User: The target is a Roadblock/LAMTOR2 domain-containing protein from unclassified candidate division Zixibacteria.

Target sequence: MSRIKAVKNQDKFQMAVKYLSEYAGVKGAVIADSEGLVIAQIGTEGFDAETFCALALELSSSLDAILPRLFQPGVEYLAIKTRQDWLTVARSAPFLLIVSAERTADELLTVRIGRALEMISSHLKNKYPQVITAGSNGIKAKNMEAIHV

Starting minibinder: MSPDEREAERLLEELVEFLERLLESLSTGRRQVRRLLRRARRGFRRDPEAAARDLNVAAILFDFSEPERREFHRRFARFAELAARISERRARRR

Here is the predicted structure of the unmutated complex.
């Protein structure tokens, strides 16, 4: 009998970027790890996921160097709007979500990004429940025995 | 090398070997996992906590059976604890 394969986990990341790519005005969406490895992506012809990942990491690093006394923890959500473009970089540890869109995209794109972040976060919580201590009320994991040594 | 570093390196190899044995069960994402495991090995001595993050991401890409999840988590919890202790000790020496 086959074990459940990681293909289903990869499908969830691909579903999140596909969900975003279907919104009018979105040129591309990328999920990457904190080092820039692309986990999933969808984009129009010419969309360069690696370049957007490199940019997102450079921006995050620069902000972490600039803002240490003003904000703790680090930047979790960044939106940059220019005359033609709308770039969003959002953190869902251990992943980054990067969305490139036309500046004219409807502002409800922000809501759609929030839903994509929830899809990513919910998936992680369901796969790796945190260790449950005796005093940890309200936290319930289906695999609590797997957490106990 | 300290005892913590020696134990952490042994656990890293055990975790990498465990995940490598499961690679054939993946239909997609094998290249990403291989890159993460290679990165964890290469970077462990410089940054043990980064290696722990690499292993965590690799594990997320699998859909473990219950026994596989227990086996991975037991070693990974200890490895992550050691990685944090090594990093703290190095920071104090500065």

All structures and outcomes here are computed, not measured by experiment.

Is the binder mutant L26N/Q32Y/F64Y/H73W stronger, weaker or unchanged? Leu26 grazes target Ala6, Gln32 and Phe64 rest against target Leu37 and Tyr128 respectively, and His73 has no lasting contact.

Expert: Much weaker, by prediction. No reliable bound arrangement emerges, so no single mutation can be blamed. The starting design remains the running best.

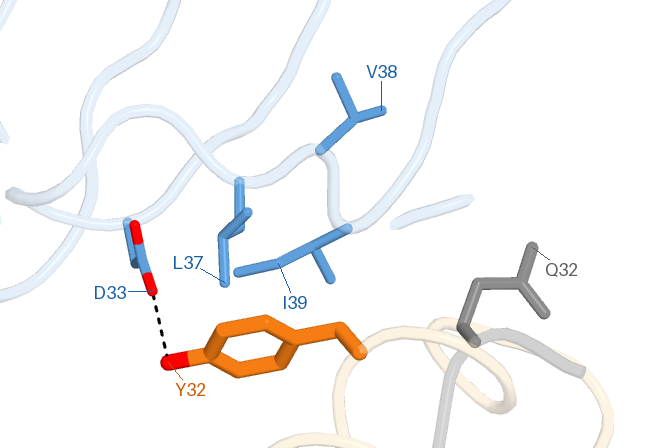
Q32Y near target Asp33, Leu37, Val38 and Ile39, with the old side chain gray, the new one orange and the target's residues blue. Each close-up shows one of several predicted models, with close polar atoms joined by dashes; the discussion ignores those that don't recur across predictions.

User: How would G29R change the interaction? Gly29 sits in a loop with no regular target contact.

Expert: It is predicted to strengthen it. The binder shifts, and Arg29 forms a salt bridge with target Asp11, lies against target Ile39 and hydrogen-bonds to its backbone. The long, charged side chain probably adds an anchor that glycine cannot. This becomes the running best.

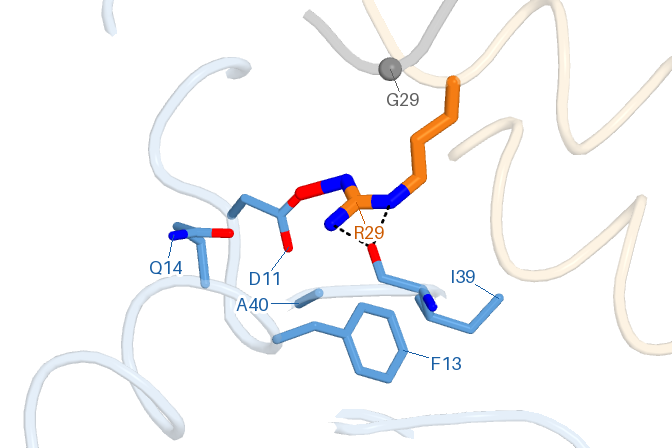
G29R near target Asp11, Phe13 and Ile39.

User: Would binding suffer with N56Q/R69Q/H73V/R94A? Asn56 brushes target Pro94 and Ile132, Arg69 target Lys127, and His73 target Gln130 and Ile147. Arg94 makes no contact.

Expert: No, predicted binding improves, and all four carry forward. In a shifted pose, Gln56 and Gln69 hydrogen-bond to the backbones of target Val131 and Lys127 respectively, Val73 meets target Gln130 and Val131, and Ala94 stays free. Removing a positive charge near that lysine may help, but the credit is shared.

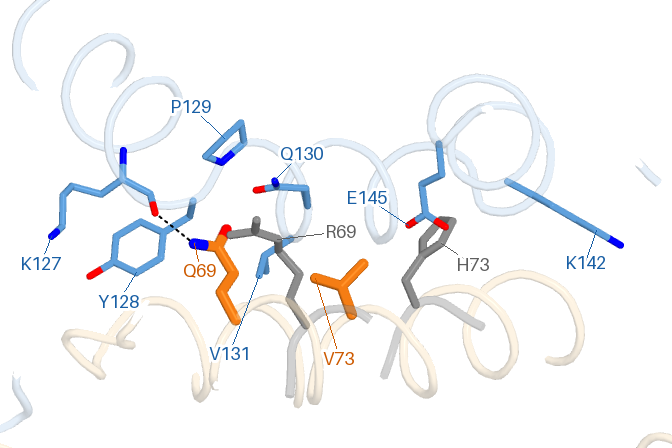
R69Q/H73V near target Lys127, Tyr128, Gln130 and Val131.

User: Stronger, weaker or unchanged for A50G/E68W? Ala50 skims target Glu35, and Glu68 forms a salt bridge with target Arg3.

Expert: Essentially unchanged in the prediction. Neither new residue holds a contact, suggesting that the salt bridge is dispensable. Neither mutation is kept.

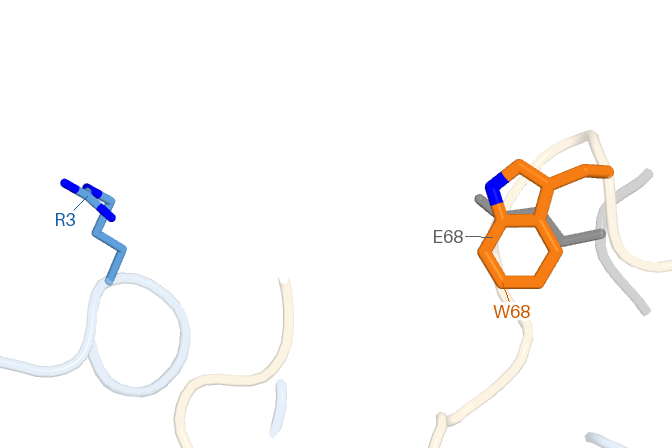
E68W near target Arg3.

User: What would L36M do? Leu36, in helix 2, leans on target Leu37.

Expert: It is expected to weaken binding, so leucine stays. Met36 reaches target Asp33 as well as Leu37, but binder Arg39 loses its salt bridge to target Glu35. The longer side chain may disturb the neighboring charge pairs.

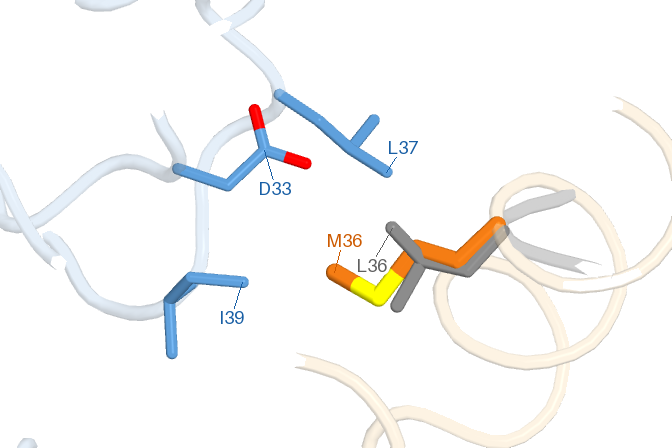
L36M near target Asp33, Leu37 and Ile39.

User: Would L36Y, replacing that same leucine against target Leu37, hurt binding?

Expert: Yes, predicted binding suffers badly. Tyr36 hydrogen-bonds to target Asp33 and touches target Leu37 and Ile39, yet binder Gln56 comes away from target Pro94. Both replacements suggest that this spot suits leucine's compact shape, which is retained.

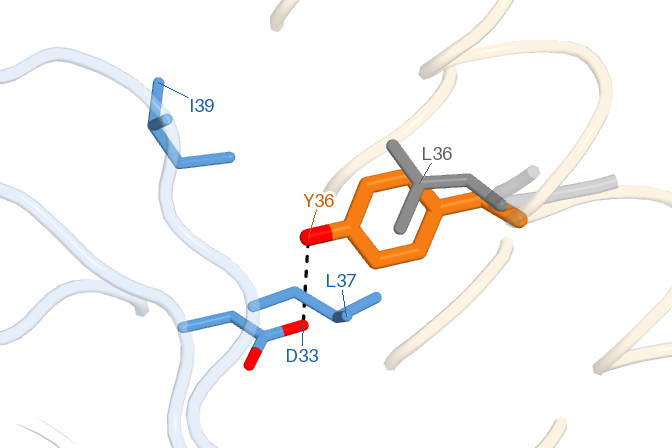
L36Y near target Asp33, Leu37 and Ile39.

User: Is A59K stronger, weaker or unchanged? Ala59, in helix 3, lightly touches target Tyr128 and Val131.

Expert: Weaker in the model, and it is dropped. Lys59 only grazes target Tyr128, and the binder moves, costing Gln56 and Ile60 their hydrogen bonds to the target. A charge probably fits poorly beside this largely nonpolar patch.

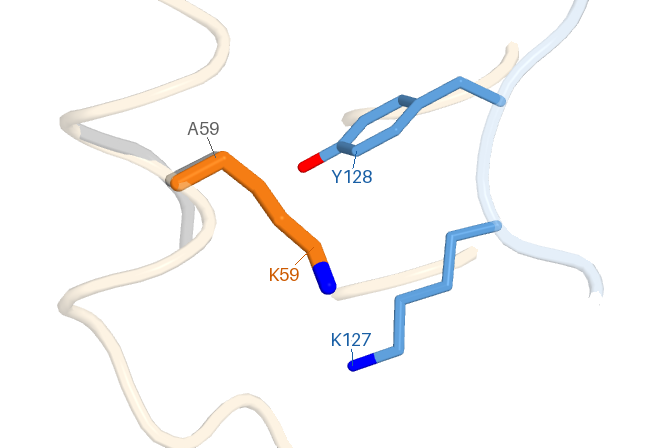
A59K near target Lys127 and Tyr128, with the old binder overlaid on the new pose.

User: How would F62L affect the interaction? Phe62's backbone hydrogen-bonds to target Tyr128.

Expert: It likely wouldn't change predicted binding. Leu62 has no persistent contact, so neither the ring nor that bond seems essential. The running best stands.

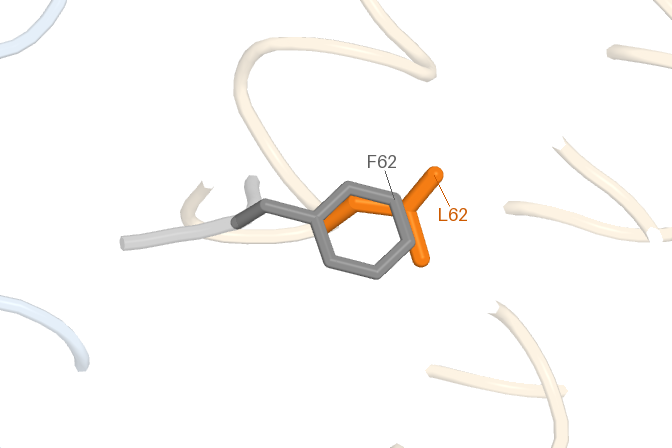
F62L, with no target residue close enough to draw.

User: Would binding suffer with A77V? Ala77, in helix 4, brushes target Ala134.

Expert: No, it is predicted to improve, giving a new running best. Val77 still only brushes target Ala134, but the pose shifts: binder Gln56 settles against target Val131 and binder Phe64 against target Tyr128, while binder Gln69 loses its hydrogen bond. The benefit may come from this reseating.

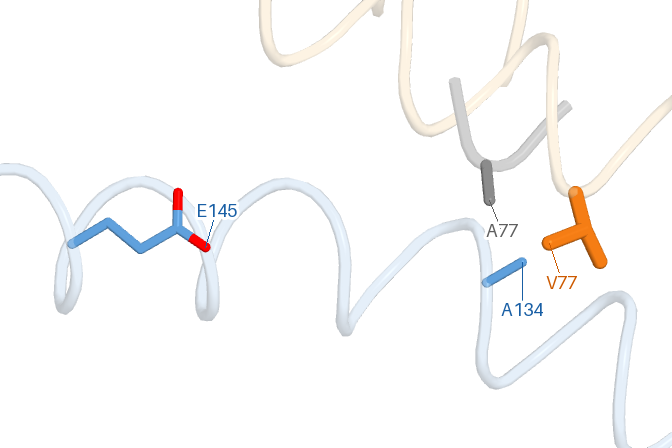
A77V near target Ala134 and Glu145.

User: Stronger, weaker or unchanged for E49Q/L61V/D63A/V77H? Glu49 is free, Leu61 contacts target Phe13 and Ile39, Asp63 skims target Lys127 and Tyr128, and Val77 skims target Ala134.

Expert: Weaker, as modelled, and none is kept. His77 hydrogen-bonds to target Gln130's backbone, while Gln49 and Ala63 make only glancing contacts. Val61 trades target Phe13 for Phe95, and binder Phe64 leaves target Tyr128. Those lost aromatic contacts may matter, though no mutation is isolated.

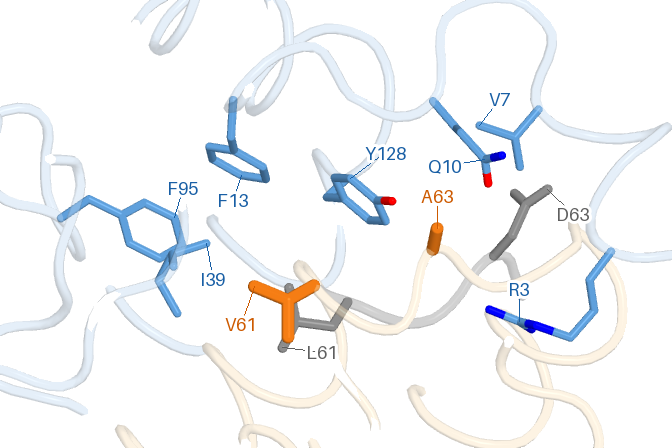
L61V/D63A near target Phe13, Ile39, Phe95 and Tyr128.

User: What would Q56T/V57I/I60M/Q69R do? Gln56 contacts target Pro94 and Val131, Val57 target Asp33, Pro94 and Phe95, and Gln69 target Tyr128. Ile60 nestles among target Phe13, Pro94, Phe95, Leu124 and Ile132.

Expert: They are predicted to weaken binding and are discarded. The pose shifts, and although Ile57 keeps valine's partners, Thr56 loses the hydrogen bond to target Val131, Met60 leaves target Pro94 and Phe95, and Arg69 makes only faint contact near target Lys127. Poorer filling of the hydrophobic patch is one plausible cause.

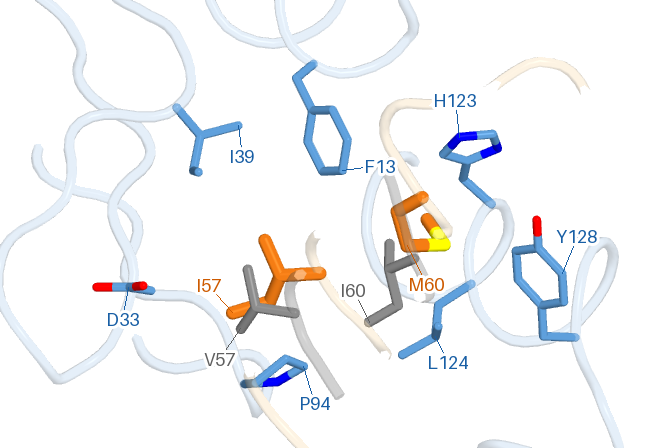
I60M/V57I near target Phe13, Asp33, Pro94 and Leu124.

User: Would A59I/E88A hurt binding? Ala59 grazes target Tyr128, and Glu88 has no stable partner.

Expert: No, computed binding improves, and both join the running best. Ile59 sits against target Tyr128 and Val131, and binder Gln69 regains its hydrogen bond to target Lys127. Ala88 touches nothing. A branched hydrophobic residue plausibly suits this patch better than lysine does, though isoleucine is not tested alone.

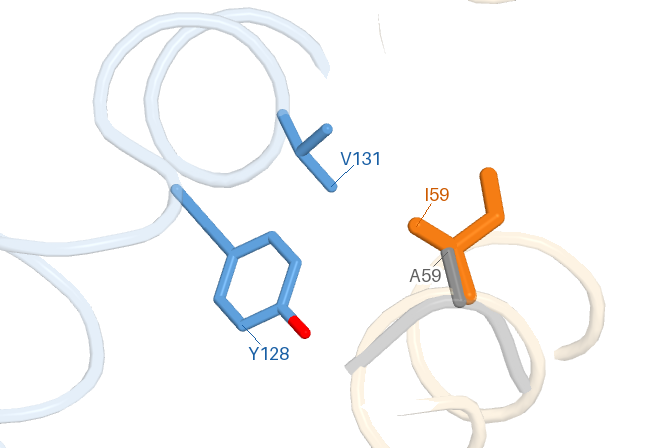
A59I near target Tyr128 and Val131.

User: Is E14Q/Q69L stronger, weaker or unchanged? Glu14 is off the interface, while Gln69 hydrogen-bonds to target Lys127's backbone and touches target Tyr128.

Expert: Weaker, by prediction, so both are dropped. Leu69 keeps the tyrosine contact but cannot form the side-chain hydrogen bond. That may contribute, but Gln14, though still out of contact, could also be responsible.

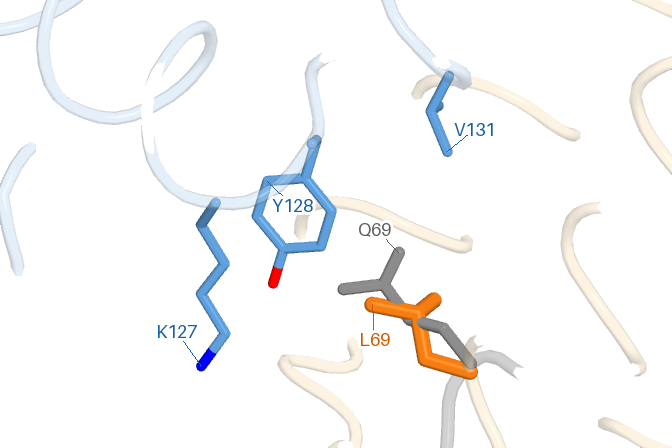
Q69L near target Lys127, Tyr128 and Val131.

User: How would F18L change things? Phe18, in helix 1, doesn't engage the target.

Expert: It is expected to weaken binding, so phenylalanine stays. Leu18 makes no contact either, but binder Phe64 loses its backbone hydrogen bond to target Tyr128. The larger ring may support the binder's own fold.

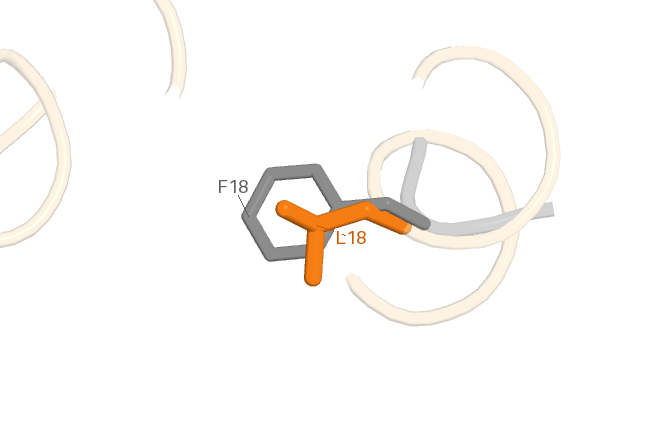
F18L, with no target residue close enough to draw.

User: Would binding suffer with V16I? Val16 also lies away from the target.

Expert: No, predicted binding holds steady. Ile16 stays out of the interface, where an extra carbon seems to matter little. It isn't adopted.

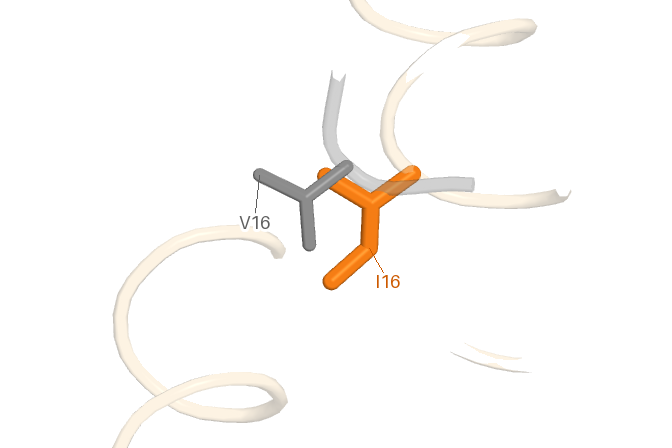
V16I, with no target residue close enough to draw.

User: Stronger, weaker or unchanged for E49L? Glu49, in helix 3, has no lasting target contact.

Expert: Weaker in the prediction, so glutamate stays. Leu49 meets target Gly138 and Lys142, but binder Phe64 loses its hydrogen bond to target Tyr128. Contact with the target's tail apparently doesn't compensate.

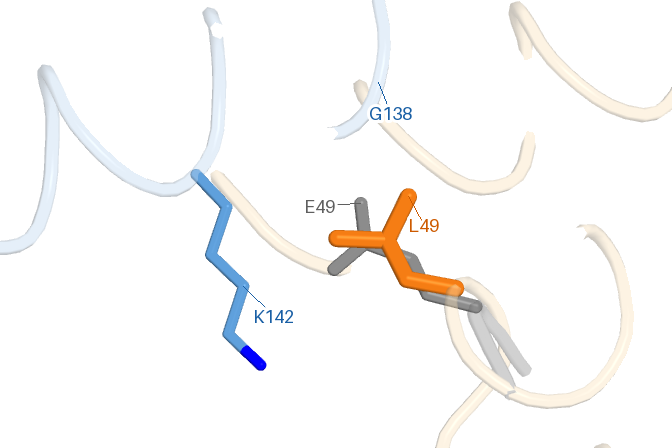
E49L near target Gly138 and Lys142.

User: What would A52V do? Ala52 has no regular target partner.

Expert: It is predicted to weaken binding and is not kept. Val52 finds no partner either, and binder Gln56 even gains a hydrogen bond to target Ile132's backbone. The contacts don't explain this result.

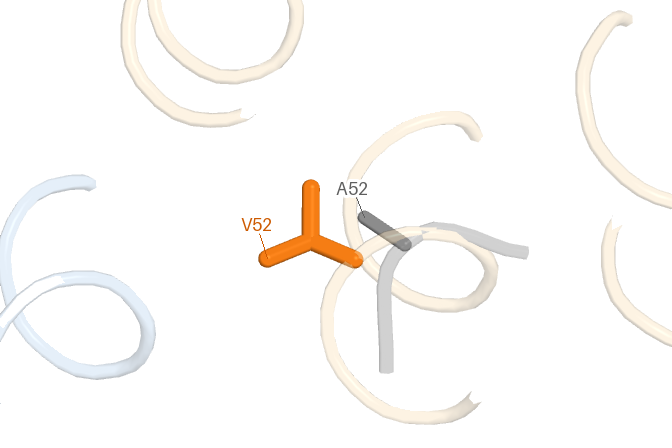
A52V, with no target residue close enough to draw.

User: Would F64P/Q69L hurt binding? Phe64's backbone hydrogen-bonds to target Tyr128, and Gln69 touches that tyrosine and bonds to target Lys127's backbone.

Expert: No, modelled binding stays about level, and the running best stands. Pro64 and Leu69 both lie against target Tyr128 without those bonds, binder Asp63 gains a hydrogen bond to it, and binder Ile59 loses its contacts. Glutamine at 69 therefore seems replaceable in some settings.

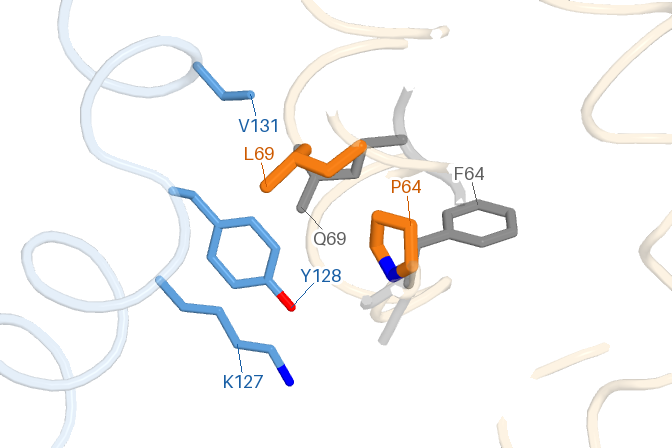
F64P/Q69L near target Lys127, Tyr128 and Val131.

User: Which design is best overall, and what does this target want?

Expert: The best carries G29R/N56Q/A59I/R69Q/H73V/A77V/E88A/R94A and is predicted to bind far better than the start, with a confidently modelled interface.

Its sequence: MSPDEREAERLLEELVEFLERLLESLSTRRRQVRRLLRRARRGFRRDPEAAARDLQVAIILFDFSEPEQREFVRRFVRFAELAARISARRARRA

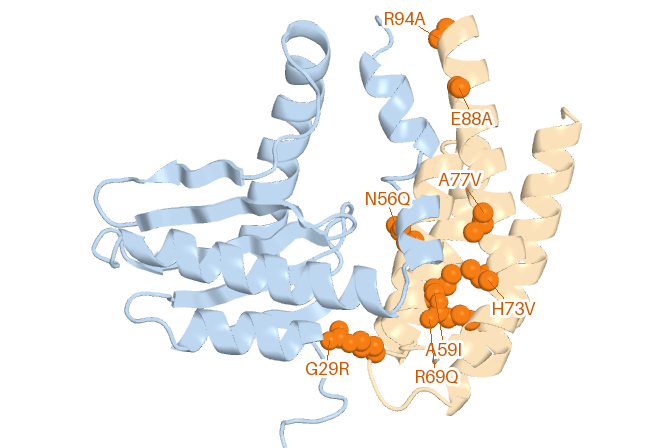
The final complex, with the target pale blue, the binder pale orange and the changed side chains as orange spheres.

The predictions favor a hydrophobic center on binder helix 3: Val57, Ile60 and Leu61 covering target Phe13, Ile39, Pro94, Phe95 and Leu124, with Ile59 against target Tyr128 and Val131. Binder Val73, Phe76 and Val77 extend this nonpolar face along target Gln130 to Ala134, and binder Leu36 fits against target Leu37.

Around it, they favor binder Arg29 and Arg39 pairing with target Asp11 and Asp33 respectively. Binder Gln56 and Gln69 supply hydrogen bonds to the target's backbone, though their individual value is less certain.

They disfavor methionine or tyrosine at binder position 36, lysine at 59 and leucine at 49, as well as leucine at 18 and valine at 52, which never engage the target. Extra contacts alone don't ensure better predicted binding, especially when existing ones are lost.